# Fitting a nanobody to a charged helix and loop on a Thermococcus MIP18 protein

How does a binder hold a surface whose charge changes sign within a few residues? On the target, a MIP18 family-like domain-containing protein from Thermococcus, a helix bearing positive side chains runs into an acidic loop. A binder has to accommodate both, while satisfying any backbone groups that it shields from water.

Target sequence (possibly one domain of the protein): MNAEEIYDRLRRVNEPITEMDIVSLGLVERVTVDEDGVKIYLRLAEGIRHPFQNALSWPVRWRIVRDVVKALDDVPKLEILEARNLTRYYPEED

Starting nanobody: EVQLVESGGGVVQPGGSLRLSCVASRITSEPYGTAWYRQTPGNQRDWLATIGSGGNAHYADSVKGRFTVSRDNAKNTVYLQMNSLRPEDTALYYCRDRLYGYWGQGTLVTVSS

Backbone model:
Amino acid sequence: MNAEEIYDRLRRVNEPITEMDIVSLGLVERVTVDEDGVKIYLRLAEGIRHPFQNALSWPVRWRIVRDVVKALDDVPKLEILEARNLTRYYPEED
Amino acid sequence: EVQLVESGGGVVQPGGSLRLSCVASRITSEPYGTAWYRQTPGNQRDWLATIGSGGNAHYADSVKGRFTVSRDNAKNTVYLQMNSLRPEDTALYYCRDRLYGYWGQGTLVTVSS
């Protein structure tokens, strides 16, 4: 599977408030595909400046992450990361 | 929350076939990707195959052409069809869900003459 195929899948994932796809919204920073797997770098932390806004955005972020996982759930090795600080959204750390 | 139950293991002669089942019981109205693994004593679990909720499948080189993964979303069941079995396929076989990472209890396959 190559990066273009992954972007095609990501275009099926919508941001739940605007109902626009996350690729068109610029929420996908980049995708890497190599022998070690697929990494998706998302811009989900952009625009958060206040704790109350951050609290409201976390359910939206996790909805997007869940939907990305579902769109790529056939990919053997998948990681989803925040582009700005490399915090890992998937797989979750316990 | 998802609970997974494997079944279909048993004893088979070399060259034989078995079909394993992985049933998602209790929860989820939505299908998610499922992966199959196997483990021999003293070793890590080896990845065998992954099938996405949409039916796309990927295989480890060690089992390509002999094993086929499929799914029946109406029954929340994923199957592993194992053909041309060899003694080295003897192992405990597990399924794992791709969203939450839960494991089943495993089902034992023994390939012996």

Residues are numbered sequentially along each chain, without an antibody numbering scheme. The target's helix presents Arg66, Val69 and Lys70, its loop runs through Asp73, Asp74, Val75 and Pro76, and Tyr90 lies in another loop. The nanobody meets them mainly with its three binding loops, CDR1, CDR2 and CDR3.

All structures and outcomes here are computational predictions, unverified by experiment. Each round edits the nanobody and compares it with the parent sequence, the best design up to that point.

## Round 1

How do P31L and G33V fare together in CDR1?

Result: The pair is strongly disfavored by the calculation, and no reliable binding arrangement emerges. The parent's Pro31 has no lasting target contact, but Gly33 hydrogen-bonds through its backbone to the target's Asp73. A branched valine may crowd that close approach, although losing proline's rigidity could also matter.

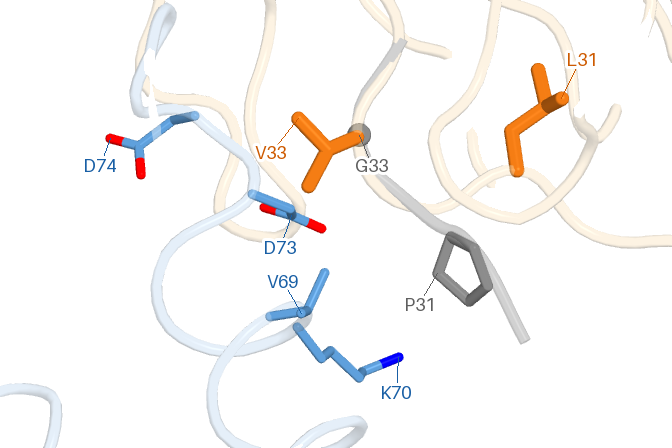
G33V and P31L overlaid on the parent's pose near target Lys70, Asp73 and Asp74, with old side chains gray, new ones orange and target residues blue. Throughout, dashed lines are the polar contacts of just the one model drawn; the text goes by what most predictions agree on, which may be fewer bonds.

## Round 2

What happens with S53F and H58R in CDR2?

Result: The variant ranks far lower and cannot be placed with confidence. The binder's Ser53 normally bonds to target Asp73 through both backbone and side chain, while His58 bonds to the backbone of Asp74 and lies against Pro76. Phenylalanine puts a bulky ring where a hydroxyl met an acid, a plausible cost, but the arginine may contribute too.

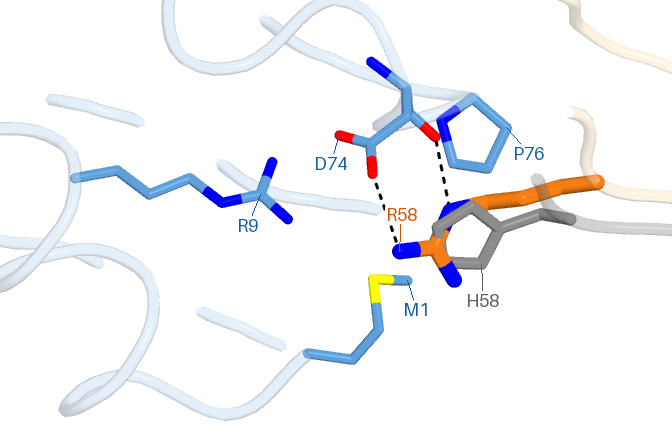
H58R with target Arg9, Asp74 and Pro76.

## Round 3

What do R98W and L99Y do in CDR3?

Result: They come out far behind in the prediction, without a dependable pose. The parent's Arg98 hydrogen-bonds to the backbone of target Asp73, Val75 and Pro76, and its own backbone bonds to Tyr90. Leu99 rests on the target's Arg66 and Val69. Tryptophan cannot reproduce arginine's fan of hydrogen-bond donors, and either new ring might fit poorly.

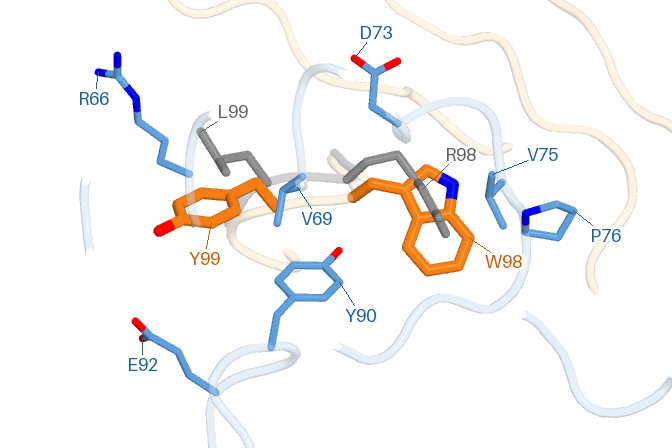
R98W and L99Y overlaid on the parent's pose beside target Arg66, Val69, Asp73 and Pro76.

## Round 4

Where does the design stand with Y32K in CDR1 and R98Y in CDR3?

Result: It ranks much lower, and its placement is uncertain. The edits remove both the Tyr32 ring that lies against target Lys70 and the Arg98 side chain that bonds to the target loop. Either loss could be responsible, though both failed variants at position 98 so far carry an aromatic there.

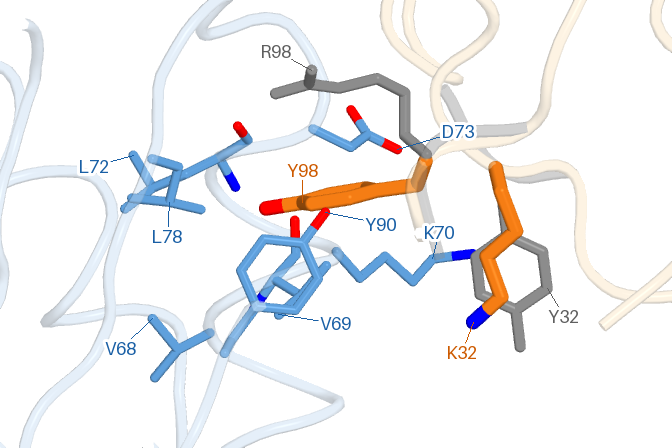
R98Y and Y32K overlaid on the parent's pose near target Val69, Lys70, Asp73 and Tyr90.

## Round 5

What is the effect of H58A alone in CDR2?

Result: The prediction is essentially level, so the parent sequence stays. Alanine gives up histidine's hydrogen bond and packing with target Asp74 but still touches Pro76. Those Asp74 contacts appear dispensable, showing that a modelled hydrogen bond need not add much.

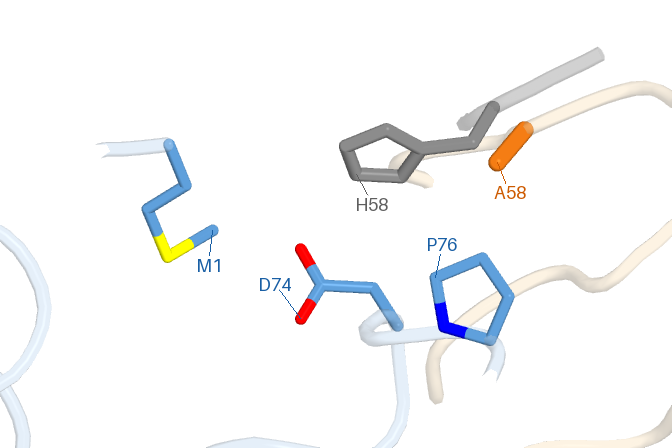
H58A with target Asp74 and Pro76.

## Round 6

How does the calculation treat G33S in CDR1 with S53G in CDR2?

Result: It disfavors them heavily and finds no convincing pose. In the parent, both binder residues hydrogen-bond to target Asp73. The edits remove a hydroxyl at position 53 and add one at 33, where there may be little room. The two positions do not seem interchangeable.

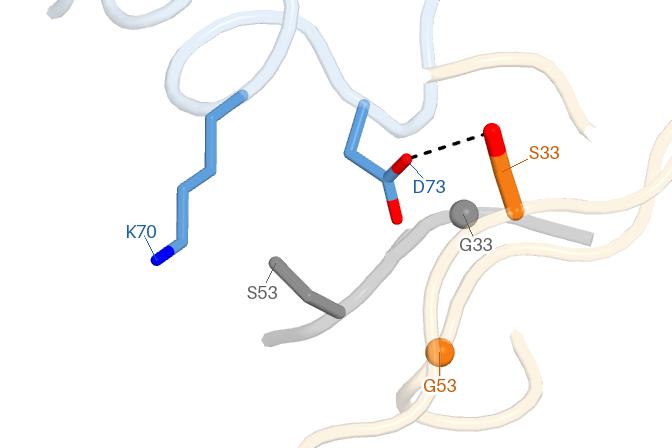
S53G and G33S with target Lys70 and Asp73.

## Round 7

What follows from R98I on its own in CDR3?

Result: The design falls far behind in the prediction and has no reliable pose. This time the loss belongs to position 98 alone. Isoleucine is short, branched and nonpolar, with no side-chain donor for the backbone oxygens of target Asp73, Val75 and Pro76. The site probably needs a long side chain with a positive tip.

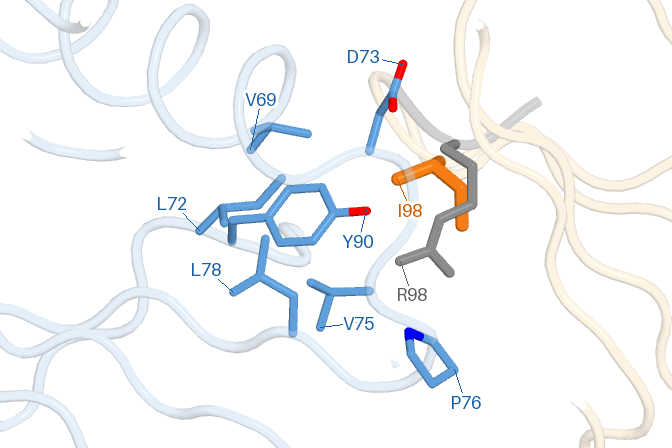
R98I with target Asp73, Val75, Pro76 and Tyr90.

## Round 8

What about R98K with Y100D, both in CDR3?

Result: The calculation favors this pair, which becomes the parent sequence. Lys98 keeps the bonds to the backbone of target Val75 and Pro76, and the one to Tyr90, while losing the Asp73 bond and the packing against Pro76. Neither Tyr100 nor Asp100 makes a steady target contact at this stage.

Lysine evidently can serve here, probably because it retains reach and charge. The contacts do not explain the gain, however, and neither edit can claim it alone.

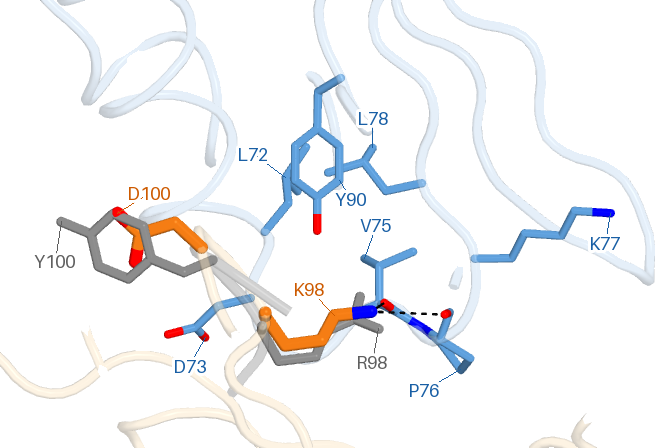
R98K and Y100D with target Asp73, Val75, Pro76 and Tyr90.

## Round 9

How do Y32R in CDR1 and L99R in CDR3 affect the design?

Result: The variant ranks lower and is set aside. Arg32 only grazes target Asp73, where tyrosine lay against Lys70. Arg99 replaces leucine's packing on target Arg66 and Val69 with a positive charge close to Arg66. Repulsion is a reasonable suspect, though two edits are in play.

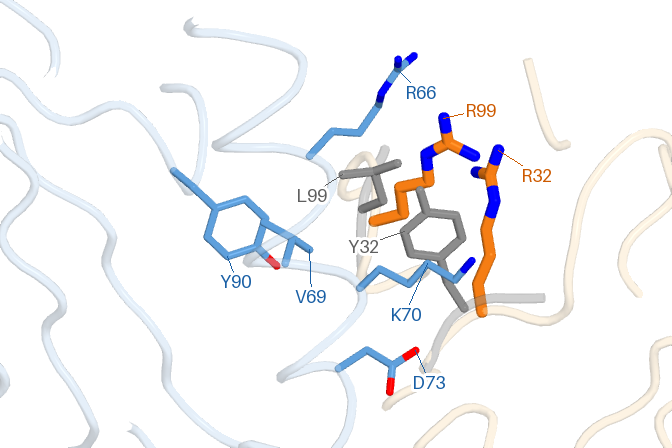
L99R and Y32R with target Arg66, Val69, Lys70 and Asp73.

## Round 10

What happens when Y32R is paired with P31S in CDR1?

Result: This combination comes out ahead in the prediction, and both edits carry forward. Pro31 only brushed target Asp73, and Ser31 has no steady contact. Arg32 leaves tyrosine's contact with Lys70 and sits near the like-charged Arg66, so the contacts offer no clear reason for the gain. Serine may let the loop relax. The contrast with round 9 shows that the outcome with Y32R depends on its partner edit.

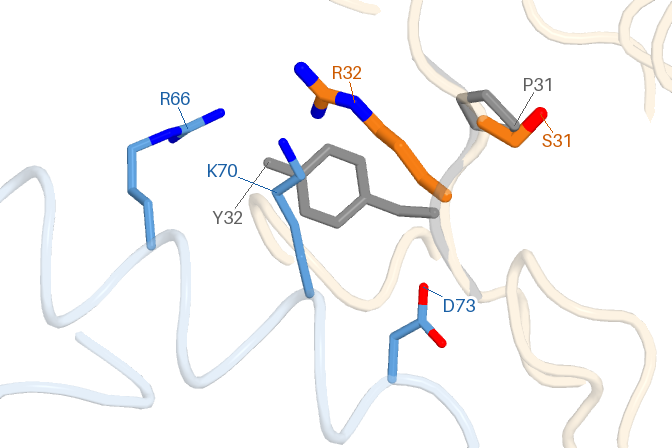
Y32R and P31S with target Arg66, Lys70 and Asp73.

## Round 11

How does the single CDR3 edit L99Q fare?

Result: It ranks higher and joins the parent sequence. Leucine lay against target Arg66, Val69 and Lys70. Glutamine keeps the first two contacts and adds a hydrogen bond to the Arg66 backbone, while the binder's Ser31 gains a backbone bond to Lys70. A neutral amide seems well suited here, offering packing and hydrogen bonding without the charge that Arg99 brought.

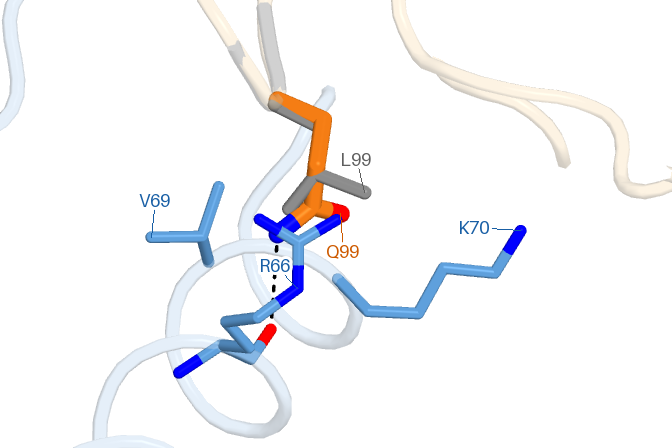
L99Q with target Arg66, Val69 and Lys70.

## Round 12

What comes of R32Y in CDR1 together with K98W in CDR3?

Result: The pair is sharply disfavored by the calculation, with no trustworthy pose. Restoring Tyr32 removes a positive charge near target Arg66, but tryptophan removes the lysine tip that bonds to Val75 and Pro76. Since earlier parents accommodate Tyr32, position 98 is the likelier cause.

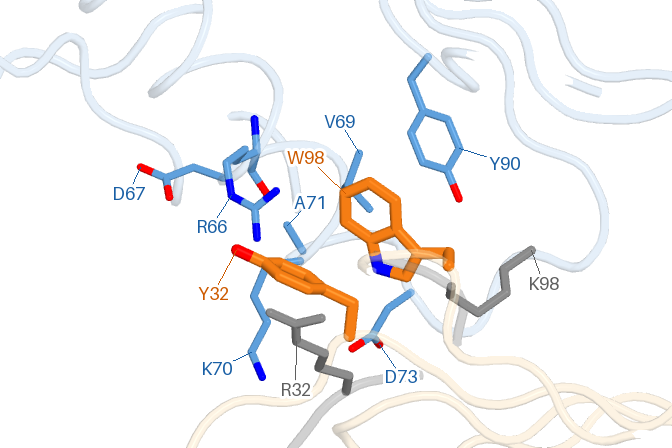
K98W and R32Y overlaid on the parent's pose near target Arg66, Lys70, Asp73 and Tyr90.

## Round 13

Where do R32F in CDR1 and I51L in CDR2 leave the design?

Result: It comes out well behind in the prediction, by a large margin. Phe32 settles against target Arg66, Val69 and Lys70, while position 51 loses its faint contact with Asp73. New contacts appear elsewhere, including a salt bridge from the binder's Glu30 to Arg66.

However, Gln99 loses its Arg66 hydrogen bond and Val69 packing, and Asp100 loses a salt bridge that it now makes with Arg66 in the parent. The ring may displace CDR3 from the helix, although I51L cannot be excluded.

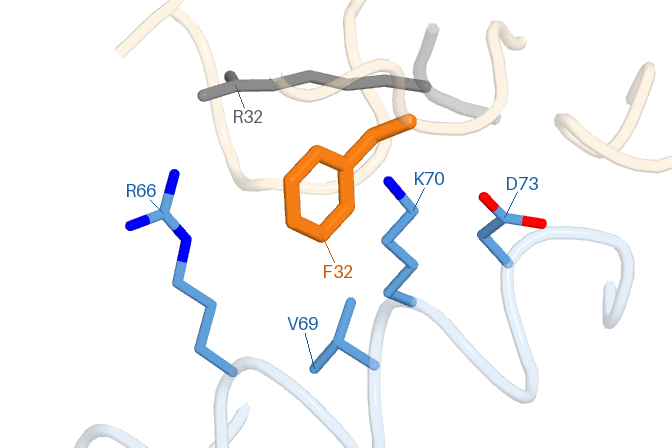
R32F with target Arg66, Val69, Lys70 and Asp73.

## Round 14

What if K98R and Q99L restore two of the original CDR3 residues?

Result: The design ranks far lower. Arg98 recovers its bond to target Asp73 and its packing on Pro76, and Leu99 again touches Lys70. Lost are glutamine's bond to Arg66 and the Ser31 bond to Lys70. Undoing round 11 presumably explains some of the drop, and its size hints that lysine also suits this background better than arginine, despite making fewer contacts.

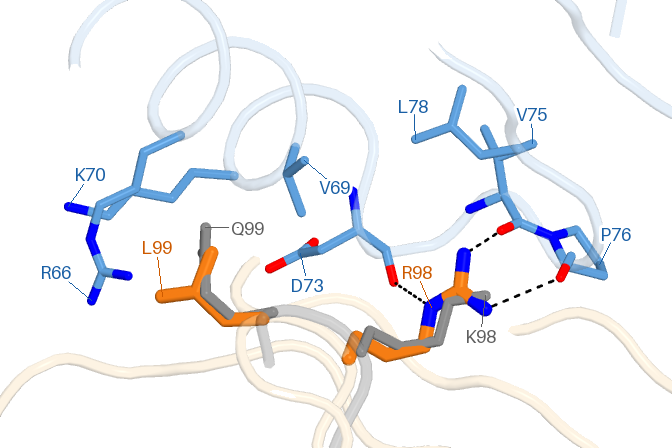
K98R and Q99L with target Arg66, Val69, Asp73 and Pro76.

## Round 15

What does T50S do in CDR2?

Result: The calculation disfavors it, so threonine stays. The binder's Thr50 sits against target Asp74, whereas serine only skims Asp74 and Pro76. His58 gains a hydrogen bond to Asp74, but that apparently does not compensate. Threonine's methyl group probably fills useful space beside the loop.

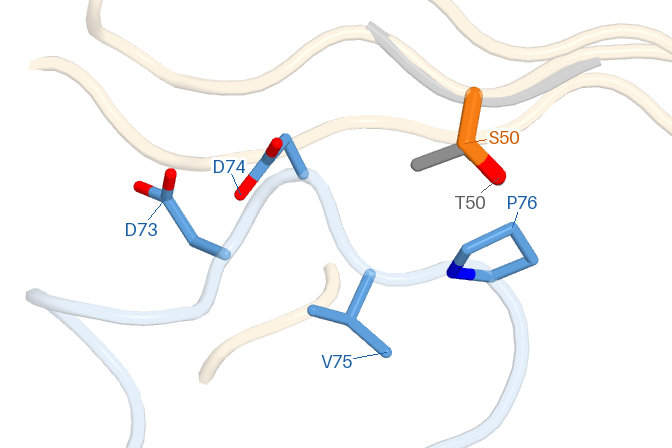
T50S with target Asp73, Asp74 and Pro76.

## Round 16

How do S31D in CDR1 and S53P in CDR2 perform?

Result: They fall far behind in the prediction, leaving the pose unresolved. The parent's Ser31 bonds to target Lys70 through the backbone, and Ser53 bonds to Asp73. Proline has neither a hydroxyl nor a backbone NH to offer that acid, and Asp31 may be repelled by it. Either edit could contribute.

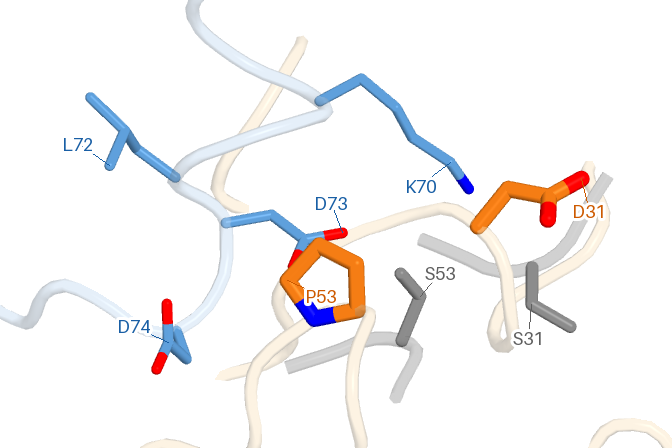
S53P and S31D overlaid on the parent's pose near target Lys70, Asp73 and Asp74.

## The best design and what the target wants

The best design is the one from round 11, carrying P31S, Y32R, R98K, L99Q and Y100D. It ranks far higher than the starting nanobody, with moderate confidence in its predicted interface.

Final sequence: EVQLVESGGGVVQPGGSLRLSCVASRITSESRGTAWYRQTPGNQRDWLATIGSGGNAHYADSVKGRFTVSRDNAKNTVYLQMNSLRPEDTALYYCRDKQDGYWGQGTLVTVSS

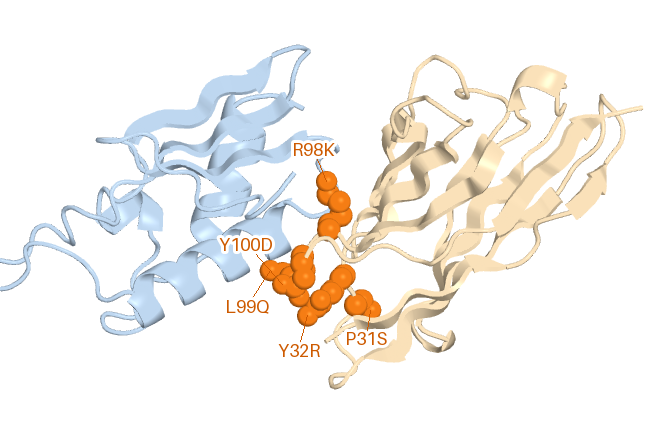
The final complex, with the target pale blue, the binder pale orange and side chains that differ from the start as orange spheres.

The predictions favor a long, positive side chain at binder position 98, aimed at the backbone of target Val75 and Pro76. Lysine serves in the best design, while every variant with isoleucine or an aromatic there ranks far lower.

Along the target's helix, they favor neutral, polar Gln99 against Arg66 and Val69. It is accompanied by salt bridges from Asp100 to Arg66 and from Glu30 to Lys70, neither tested alone. Ser31 and Arg32 are favored as a pair, despite the like charge nearby. Arginine at 99 and phenylalanine at 32 look risky, though each is seen only with another edit.

At the acidic loop, the predictions favor keeping small Gly33 and Ser53 against target Asp73, since every paired edit that changes either fares badly. Thr50 is preferred to serine beside Asp74, while His58 can shrink to alanine with little change. Overall, the calculations favor well-placed hydrogen-bond donors and a close fit, and give little support to adding hydrophobic bulk.